# Tuning a minibinder against a MerR-type HTH protein

The target was an HTH merR-type domain-containing protein from Alphaproteobacteria.

Target sequence: MSHKHPSISAADSRTYTISELAREFGVTPRALRFYEDKDMLHPARDGMMRVYSNRDRARLTIIVRLKRLGLPLADIREILDLYALNDGKRAQTRMMLEKFRKQVKELEIQREDIDTALGELRKGIVWLEGLVDQVGPTEEGKRQAAAYEAVARRQLDEV

Starting binder sequence: MDEVIREVAKQTGLTERQVRRFLRRNPSRAFRKGREALVKYLVRYLKRHRDNEEEEDAEEDDD

The predicted pose of the binder on its target:
Amino acid sequence: MSHKHPSISAADSRTYTISELAREFGVTPRALRFYEDKDMLHPARDGMMRVYSNRDRARLTIIVRLKRLGLPLADIREILDLYALNDGKRAQTRMMLEKFRKQVKELEIQREDIDTALGELRKGIVWLEGLVDQVGPTEEGKRQAAAYEAVARRQLDEV
Amino acid sequence: MDEVIREVAKQTGLTERQVRRFLRRNPSRAFRKGREALVKYLVRYLKRHRDNEEEEDAEEDDD
């Protein structure tokens, strides 16, 4: 009699399904397939199923983190390509530094745009607060409230 | 705005639908005064982020 010992459990220690990774990282299975199409992830195949390794999970961690910082997918792909090179840490660090500097400048531009939007909203709030204070029982108050409301709606819609 | 969208699509190679979707999802990026300044900004930004718009296309195909 002989006993066969199961060799390894790939799903528990080293491998992940598309559904497991999608759930863990809060992304869709289609996003994972898109990253594969862009050579950012390299799952193996077991029949029709994609099998993601710990290396794929590490790459996805990088993708999600840098995407949250707003880096373009193309830049993230270049960073991941340097991870594939042995002894590429200095080149990777230099590339990441340059891409992070570029992204800081982009976020500063976005902050300026957000500040503009906030200023416009604050003006709209002042207009609307005045409308609330002027609404009264007289016919003049009703007409003023309608006029303020129309102007405020146009200002908000022009954005 | 349709002229902005058309010109940005022309200069980036994106479709007008992709540009319109981007502006709908990123309204703060449409606040620049002046049509030419807005077009220049959007063209520069979207050329860097072309693959992101391709990702959005893939996500929408599930709908």
């Amino acid at each position: 009699m002989s006993h066969k010992h199961p060799s390894i459990s790939a799903a528990d220690s080293r491998t992940y399904t598309i559904s497991e990774l999608a759930r863990e990282f809060g992304v869709t299975p289609r996003a994972l397939r898109f990253y594969e199409d862009k050579d950012m992830l390299h799952p193996a195949r077991d029949g029709m199923m994609r099998v993601y390794s710990n290396r794929d999970r590490a790459r996805l961690t990088i993708i999600v983190r840098l995407k949250r910082l707003g880096l373009p997918l193309a830049d993230i792909r270049e960073i991941l390509d340097l991870y594939a090179l042995n002894d590429g840490k200095r080149a990777q660090t230099r590339m990441m530094l340059e891409k992070f500097r570029k992204q800081v400048k982009e976020l500063e531009i976005q902050r300026e745009d957000i500040d503009t939007a906030l200023g416009e909203l604050r003006k709209g709030i002042v207009w609307l607060e005045g409308l609330v204070d002027q609404v009264g029982p007289t016919e003049e108050g009703k007409r003023q409230a309608a006029a303020y409301e129309a102007v405020a709606r146009r200002q908000l819609d022009e954005v | 705005m349709d002229e902005v969208i058309r010109e940005v699509a022309k200069q980036t190679g994106l479709t007008e639908r992709q540009v319109r979707r981007f502006l709908r999802r990123n309204p703060s990026r449409a606040f620049r005064k002046g049509r030419e300044a807005l077009v220049k900004y959007l063209v520069r930004y979207l050329k860097r982020h072309r693959d992101n718009e391709e990702e959005e296309d893939a996500e929408e195909d599930d709908d």

Every structure here was computed, and every statement about binding comes from a prediction rather than a measurement.

1. The first mutant was D51E + E55F, both in the binder's third helix. The starting design had no reliable pose, so neither old residue had contacts to report. Predicted affinity was higher, and this mutant became the incumbent. E51 formed salt bridges with target K38 and R77 and touched L73, while F55 settled against target A31, F34, Y35 and K67. A ring on a mostly hydrophobic patch, with an acid reaching the basic residues nearby, plausibly gave the helix somewhere to dock.

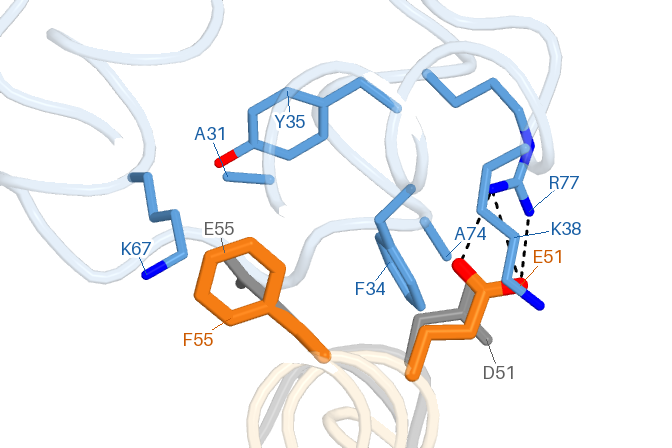
D51E + E55F near target A31, F34, Y35, K38, K67 and R77, with old side chains in gray, new ones in orange and target residues in blue. In every panel, a dashed line is a polar contact in that particular model; the text counts only contacts that most of the models share.

2. E51D + F55D shortened the acid that paired with target K38 and R77 and replaced the ring lying on A31, F34, Y35 and K67. Predicted affinity fell far below the incumbent's. The model could no longer place the binder with confidence. Aspartate has less reach than glutamate and is a poor partner for a greasy surface, so either mutation could have contributed.

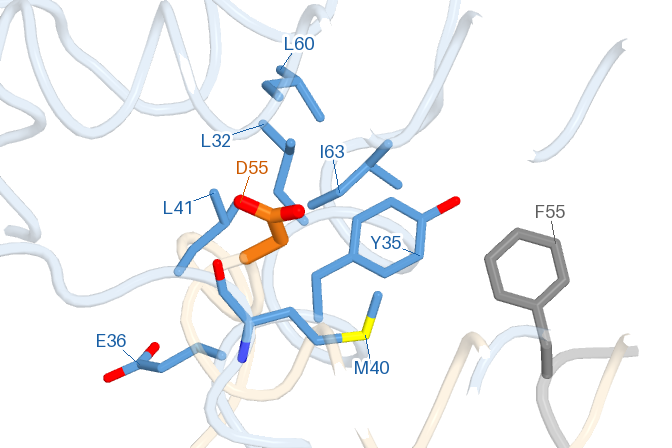
F55D, laid onto the incumbent's pose, with target L32, Y35, E36, M40 and I63.

3. N52Y + A58S also changed the third helix. Binder N52 had rested on target L73 and hydrogen-bonded to its backbone, and A58 had touched target R30, with a hydrogen bond from its own backbone. This pair gave much lower predicted affinity. No dependable pose emerged. Tyrosine may have been too bulky for a spot so near the target's backbone, though serine, which favors helices less than alanine does, could share the blame.

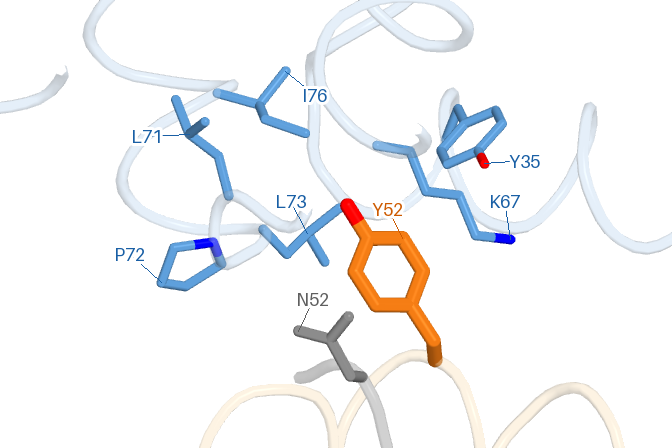
N52Y with target Y35, K67, L71, P72, L73 and I76.

4. R29F + N52D combined a loop mutation with a helix mutation. Binder R29 had made a salt bridge to target E106 and a hydrogen bond to Q110, and N52 had held the backbone of target L73. Predicted affinity was far higher, and both mutations were carried forward. F29 lay against Q110, D52 kept the asparagine's contacts, and binder Y41 newly reached target I109. Binder S28 lost a hydrogen bond to Q110, and E51 let go of L73. These shifts did not readily explain so large a gain, although an acid at 52 may have suited the neighborhood of target K67.

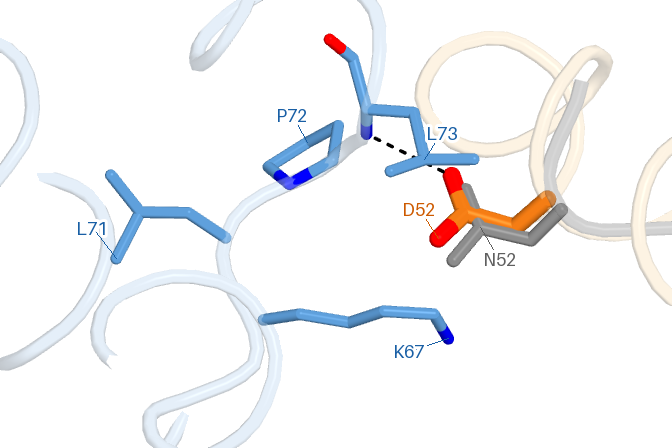
N52D with target K67, L71, P72 and L73.

5. K33P + D62I altered two loop residues. Binder K33 had paired with target E120, and the backbone of D62 had hydrogen-bonded to target R30. Predicted affinity was about the same, so the incumbent stayed. Neither new residue kept a lasting contact, which suggested that both old interactions were dispensable, perhaps because water competes well for exposed polar groups.

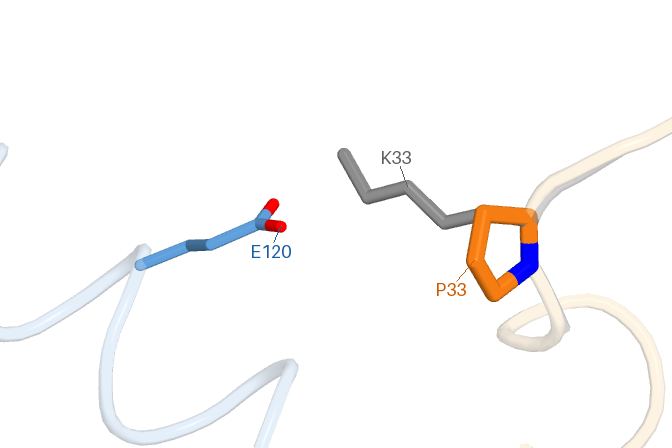
K33P with target E120.

6. F31E + R32E put two acids into the binder loop where F31 had covered target D113, I114 and A117 and R32 had formed a salt bridge with D113. The result was a steep drop in predicted affinity. Both glutamates touched target T116 and sat near the like charge of E120. E31 still met A117 but no longer I114, and binder K33 switched from E120 to D113. Losing hydrophobic cover while bringing negative charge to an acidic stretch was the likely problem.

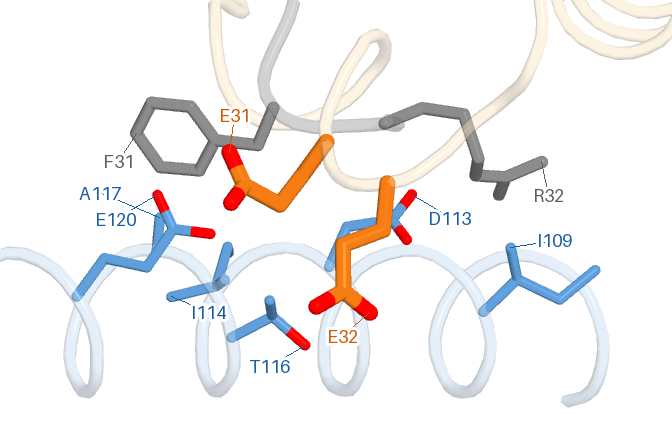
F31E + R32E with target I109, D113, I114, T116, A117 and E120.

7. In R48W + D52I, the arginine being replaced had lain against target P72 and K102 and formed a salt bridge with D75. The aspartate had supplied the hydrogen bond to the backbone of target L73. Predicted affinity came out far lower. The complex had no trustworthy pose. The mutant did remove a positive charge from beside K102, but that apparently could not make up for trading two polar anchors for bulky hydrophobic groups.

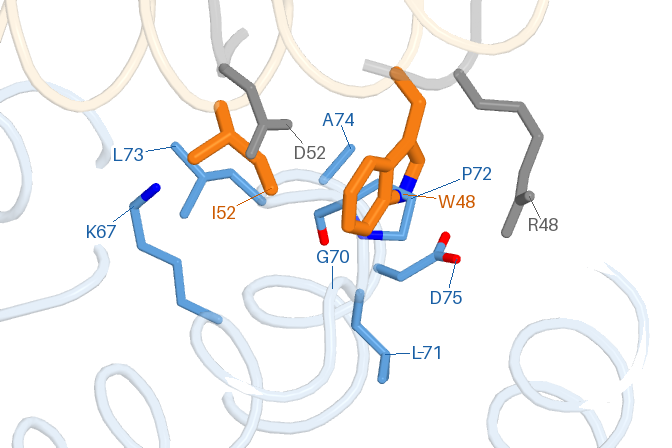
R48W + D52I, laid onto the incumbent's pose, with target K67, G70, P72, L73 and D75.

8. H49Q + F55E replaced a histidine resting on target P72 and the phenylalanine nestled among target A31, F34, Y35, K67 and L73. Predicted affinity was much lower. Once more the binder's placement was uncertain. Every design with an acid at 55, including the start, had lacked a firm pose, which pointed toward F55E without clearing H49Q.

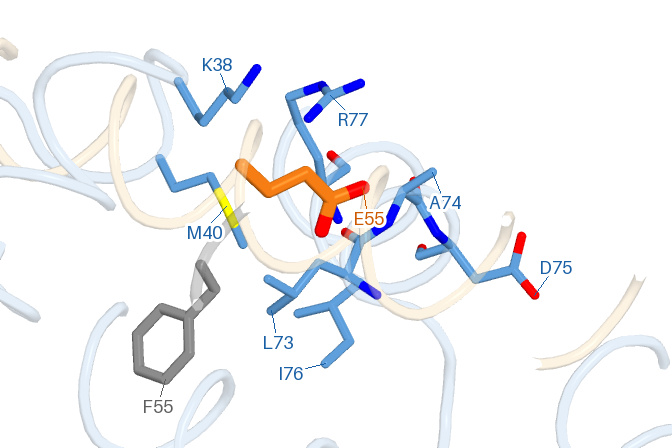
F55E, laid onto the incumbent's pose, with target K38, M40, L73, D75 and R77.

9. E51K + E54I changed two neighboring acids on the third helix. Binder E51 had touched target K38 and paired with R77, and E54 had touched target F34 and paired with K38. Against the incumbent, predicted affinity was far lower. No convincing pose was found. The mutant removed the partners of both basic target residues and probably pointed a lysine toward them, turning attraction into repulsion.

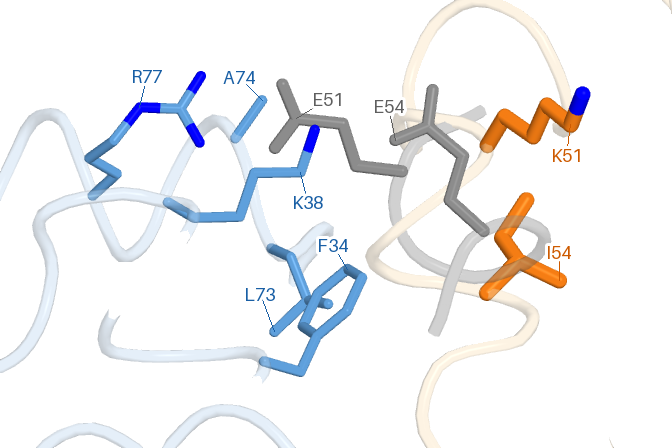
E51K + E54I, laid onto the incumbent's pose, with target F34, K38, L73, A74 and R77.

10. S28I + R44H swapped a loop serine that touched target I114 and a helix arginine that formed a salt bridge with target E106. Predicted affinity dropped sharply. I28 reached both D113 and I114, but H44 only grazed E106. Binder F31 also lost I114, and binder E59 lost its hydrogen bond to the backbone of target A31. The isoleucine may have crowded F31 aside, while histidine, short and mostly neutral, was probably a weak substitute for arginine.

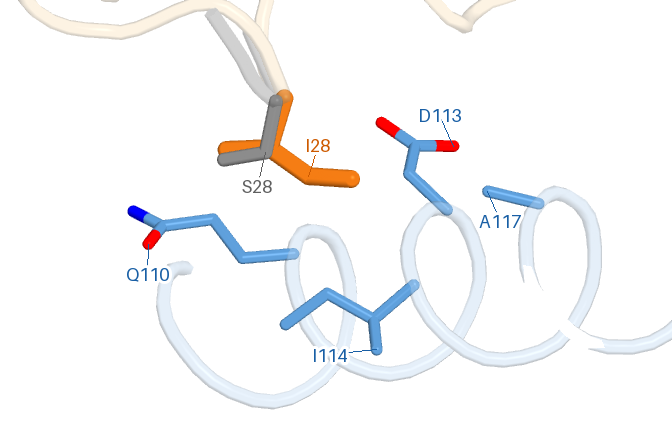
S28I with target Q110, D113, I114 and A117.

11. F29M + D62S replaced the ring on target Q110 and the aspartate whose backbone bonded to target R30. Predicted affinity was essentially unchanged, and the mutant was not kept. M29 took over the contact with Q110, while S62 just brushed target T28 and R30. Position 29 therefore did not seem to need an aromatic ring, and position 62 again looked forgiving.

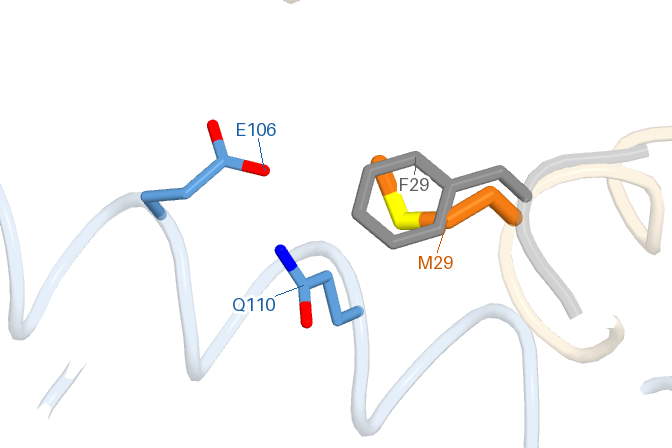
F29M with target E106 and Q110.

12. Y45V + F55L shrank two aromatic residues of the third helix. Binder Y45 had leaned on target E106, and F55 had spanned target A31, F34, Y35, K67 and L73. Predicted affinity was lower. V45 made no consistent contact, while L55 kept all of phenylalanine's partners except K67. Binder Y41 lost its hold on E106 and E59 its bond to target A31, although R48 gained a hydrogen bond to target Q103. Leucine seemed able to fill much of the hydrophobic patch, so the loosening around E106 may have been part of the cost.

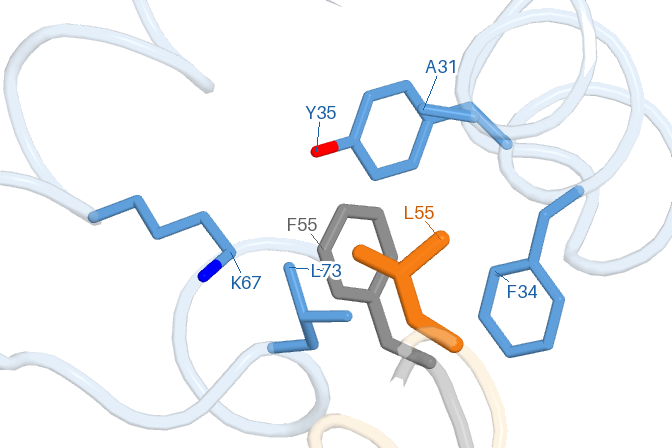
F55L with target A31, F34, Y35, K67 and L73.

13. Y45W + D61P exchanged the tyrosine on target E106 and a residue at the end of the helix whose backbone bonded to target R30. This mutant had lower predicted affinity than the incumbent. W45 still lay on E106, but P61 made no regular contact. Binder R48 gained a hydrogen bond to target Q103, and D52 a salt bridge to target K67. As with valine at 45, binder Y41 lost its packing and hydrogen bond with E106, hinting that Y45 helped position its neighbor. Proline may also have disturbed the helix end.

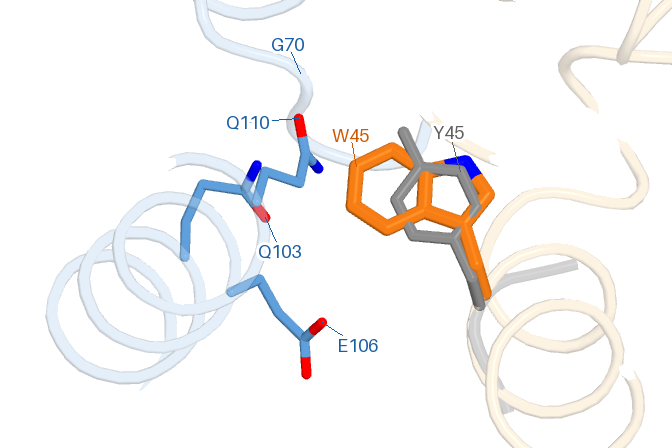
Y45W with target G70, Q103, E106 and Q110.

14. F31L + E59L placed leucines at widely separated sites. Binder F31 had covered target D113, I114 and A117, and E59 had hydrogen-bonded to target T28 and the backbone of A31. Predicted affinity rose, making this the new incumbent. L31 kept the same partners, and L59 packed against target R30 and A31. Binder D52 gained a salt bridge with target K67 and D62 settled against R30, while E51 slipped off K38. L59 plausibly extended the hydrophobic face around F55, but the gain could not be assigned to either leucine alone.

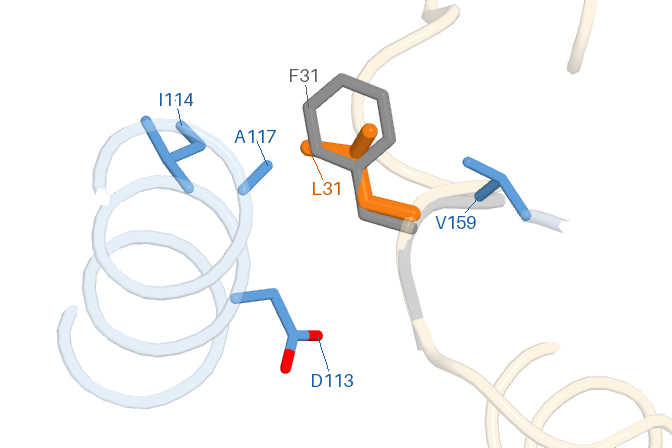
F31L with target D113, I114, A117 and V159.

15. S28K + A58G changed two small residues, the serine touching target I114 and the alanine now resting on target F34. Predicted affinity was far lower. K28 hydrogen-bonded to target Q110 instead, and G58 scarcely met target R30. Binder E51 regained K38, but F55 lost Y35, K67 and L73. Glycine removes a methyl group and destabilizes helices, which may have unseated F55, though the long lysine could also have shifted the binder.

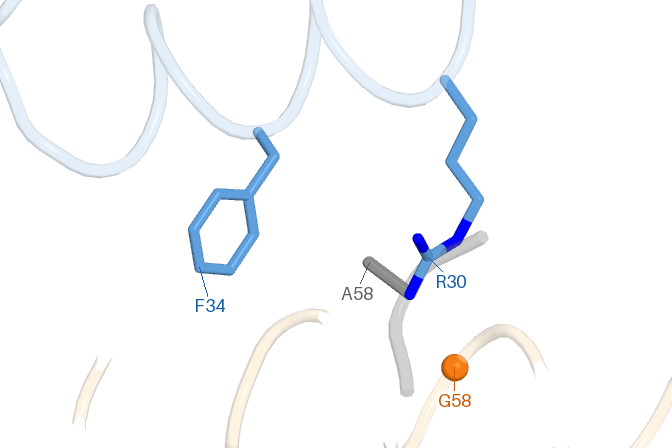
A58G with target R30 and F34.

16. I5V + E53Q made conservative changes in the binder's first and third helices, at residues with no persistent target contact. Predicted affinity barely moved, and the incumbent remained. V5 and Q53 also stayed clear of the target, the likely reason they mattered so little.

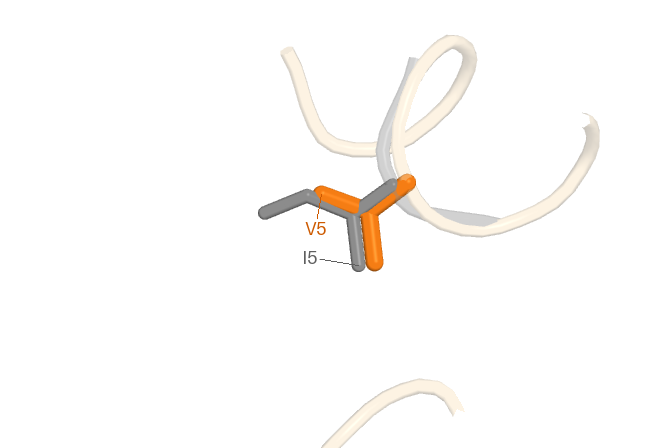
I5V, with no target residue close enough to be drawn.

17. S28N + V39I replaced the serine beside target I114 and a third-helix valine that did not regularly touch the target. Predicted affinity stayed level, leaving the incumbent in place. N28 kept the contact with I114, and I39 added none. A compact polar residue apparently fitted at 28, whereas the mutants carrying isoleucine or lysine there had fared poorly.

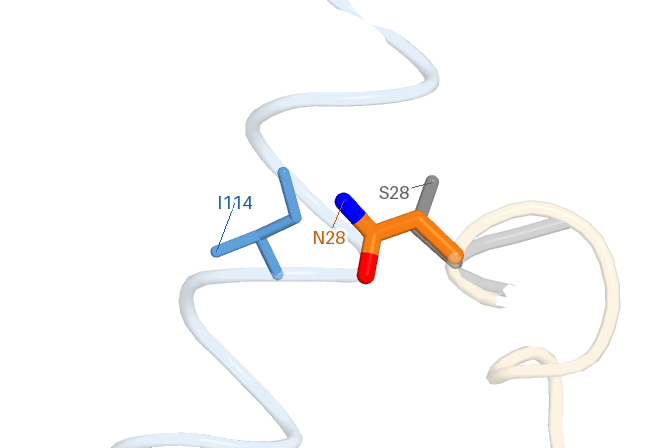
S28N with target I114.

The best design overall was mutant 14, with far higher predicted affinity than the start and a confidently modelled interface. It carried R29F + F31L + D51E + N52D + E55F + E59L.

Final binder sequence: MDEVIREVAKQTGLTERQVRRFLRRNPSFALRKGREALVKYLVRYLKRHREDEEFEDALEDDD

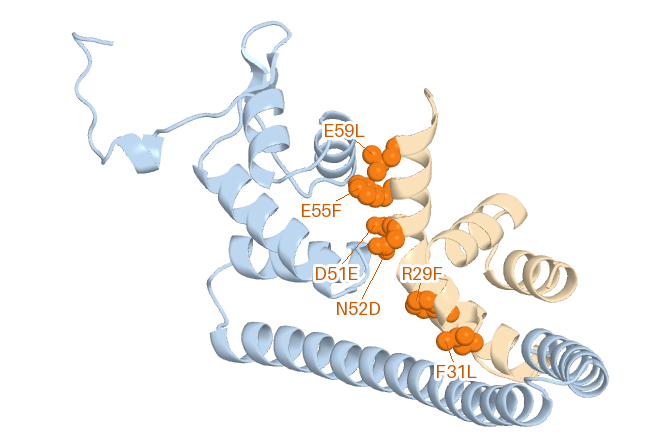
The final complex, with the target in pale blue, the binder in pale orange and side chains that differ from the start as orange spheres.

Since mutations always came in pairs, lessons about single positions remained inferences. The predictions favored a third helix with a hydrophobic face: phenylalanine at 55 on target A31, F34, Y35, K67 and L73, alanine at 58 on F34, and leucine at 59 on R30 and A31. Around it they favored matched charges, with binder E51 facing target R77, E54 facing K38, and D52 meeting K67 and the L73 backbone. Further along, binder R48 paired with target D75 and H49 rested on P72, while Y41, R44 and Y45 gathered around target E106.

In the loop, the predictions favored a compact polar residue at 28, phenylalanine or methionine at 29 against target Q110, a hydrophobic residue at 31 over I114 and A117, and arginine at 32 for D113. Binder positions 5, 33, 39, 53 and 62 tolerated the changes tried. The predictions argued against acids at 31, 32 or 55, lysine at 51, bulky residues at 28 or 52, glycine or serine at 58, and replacing the side chains that met target K38, D75 and E106.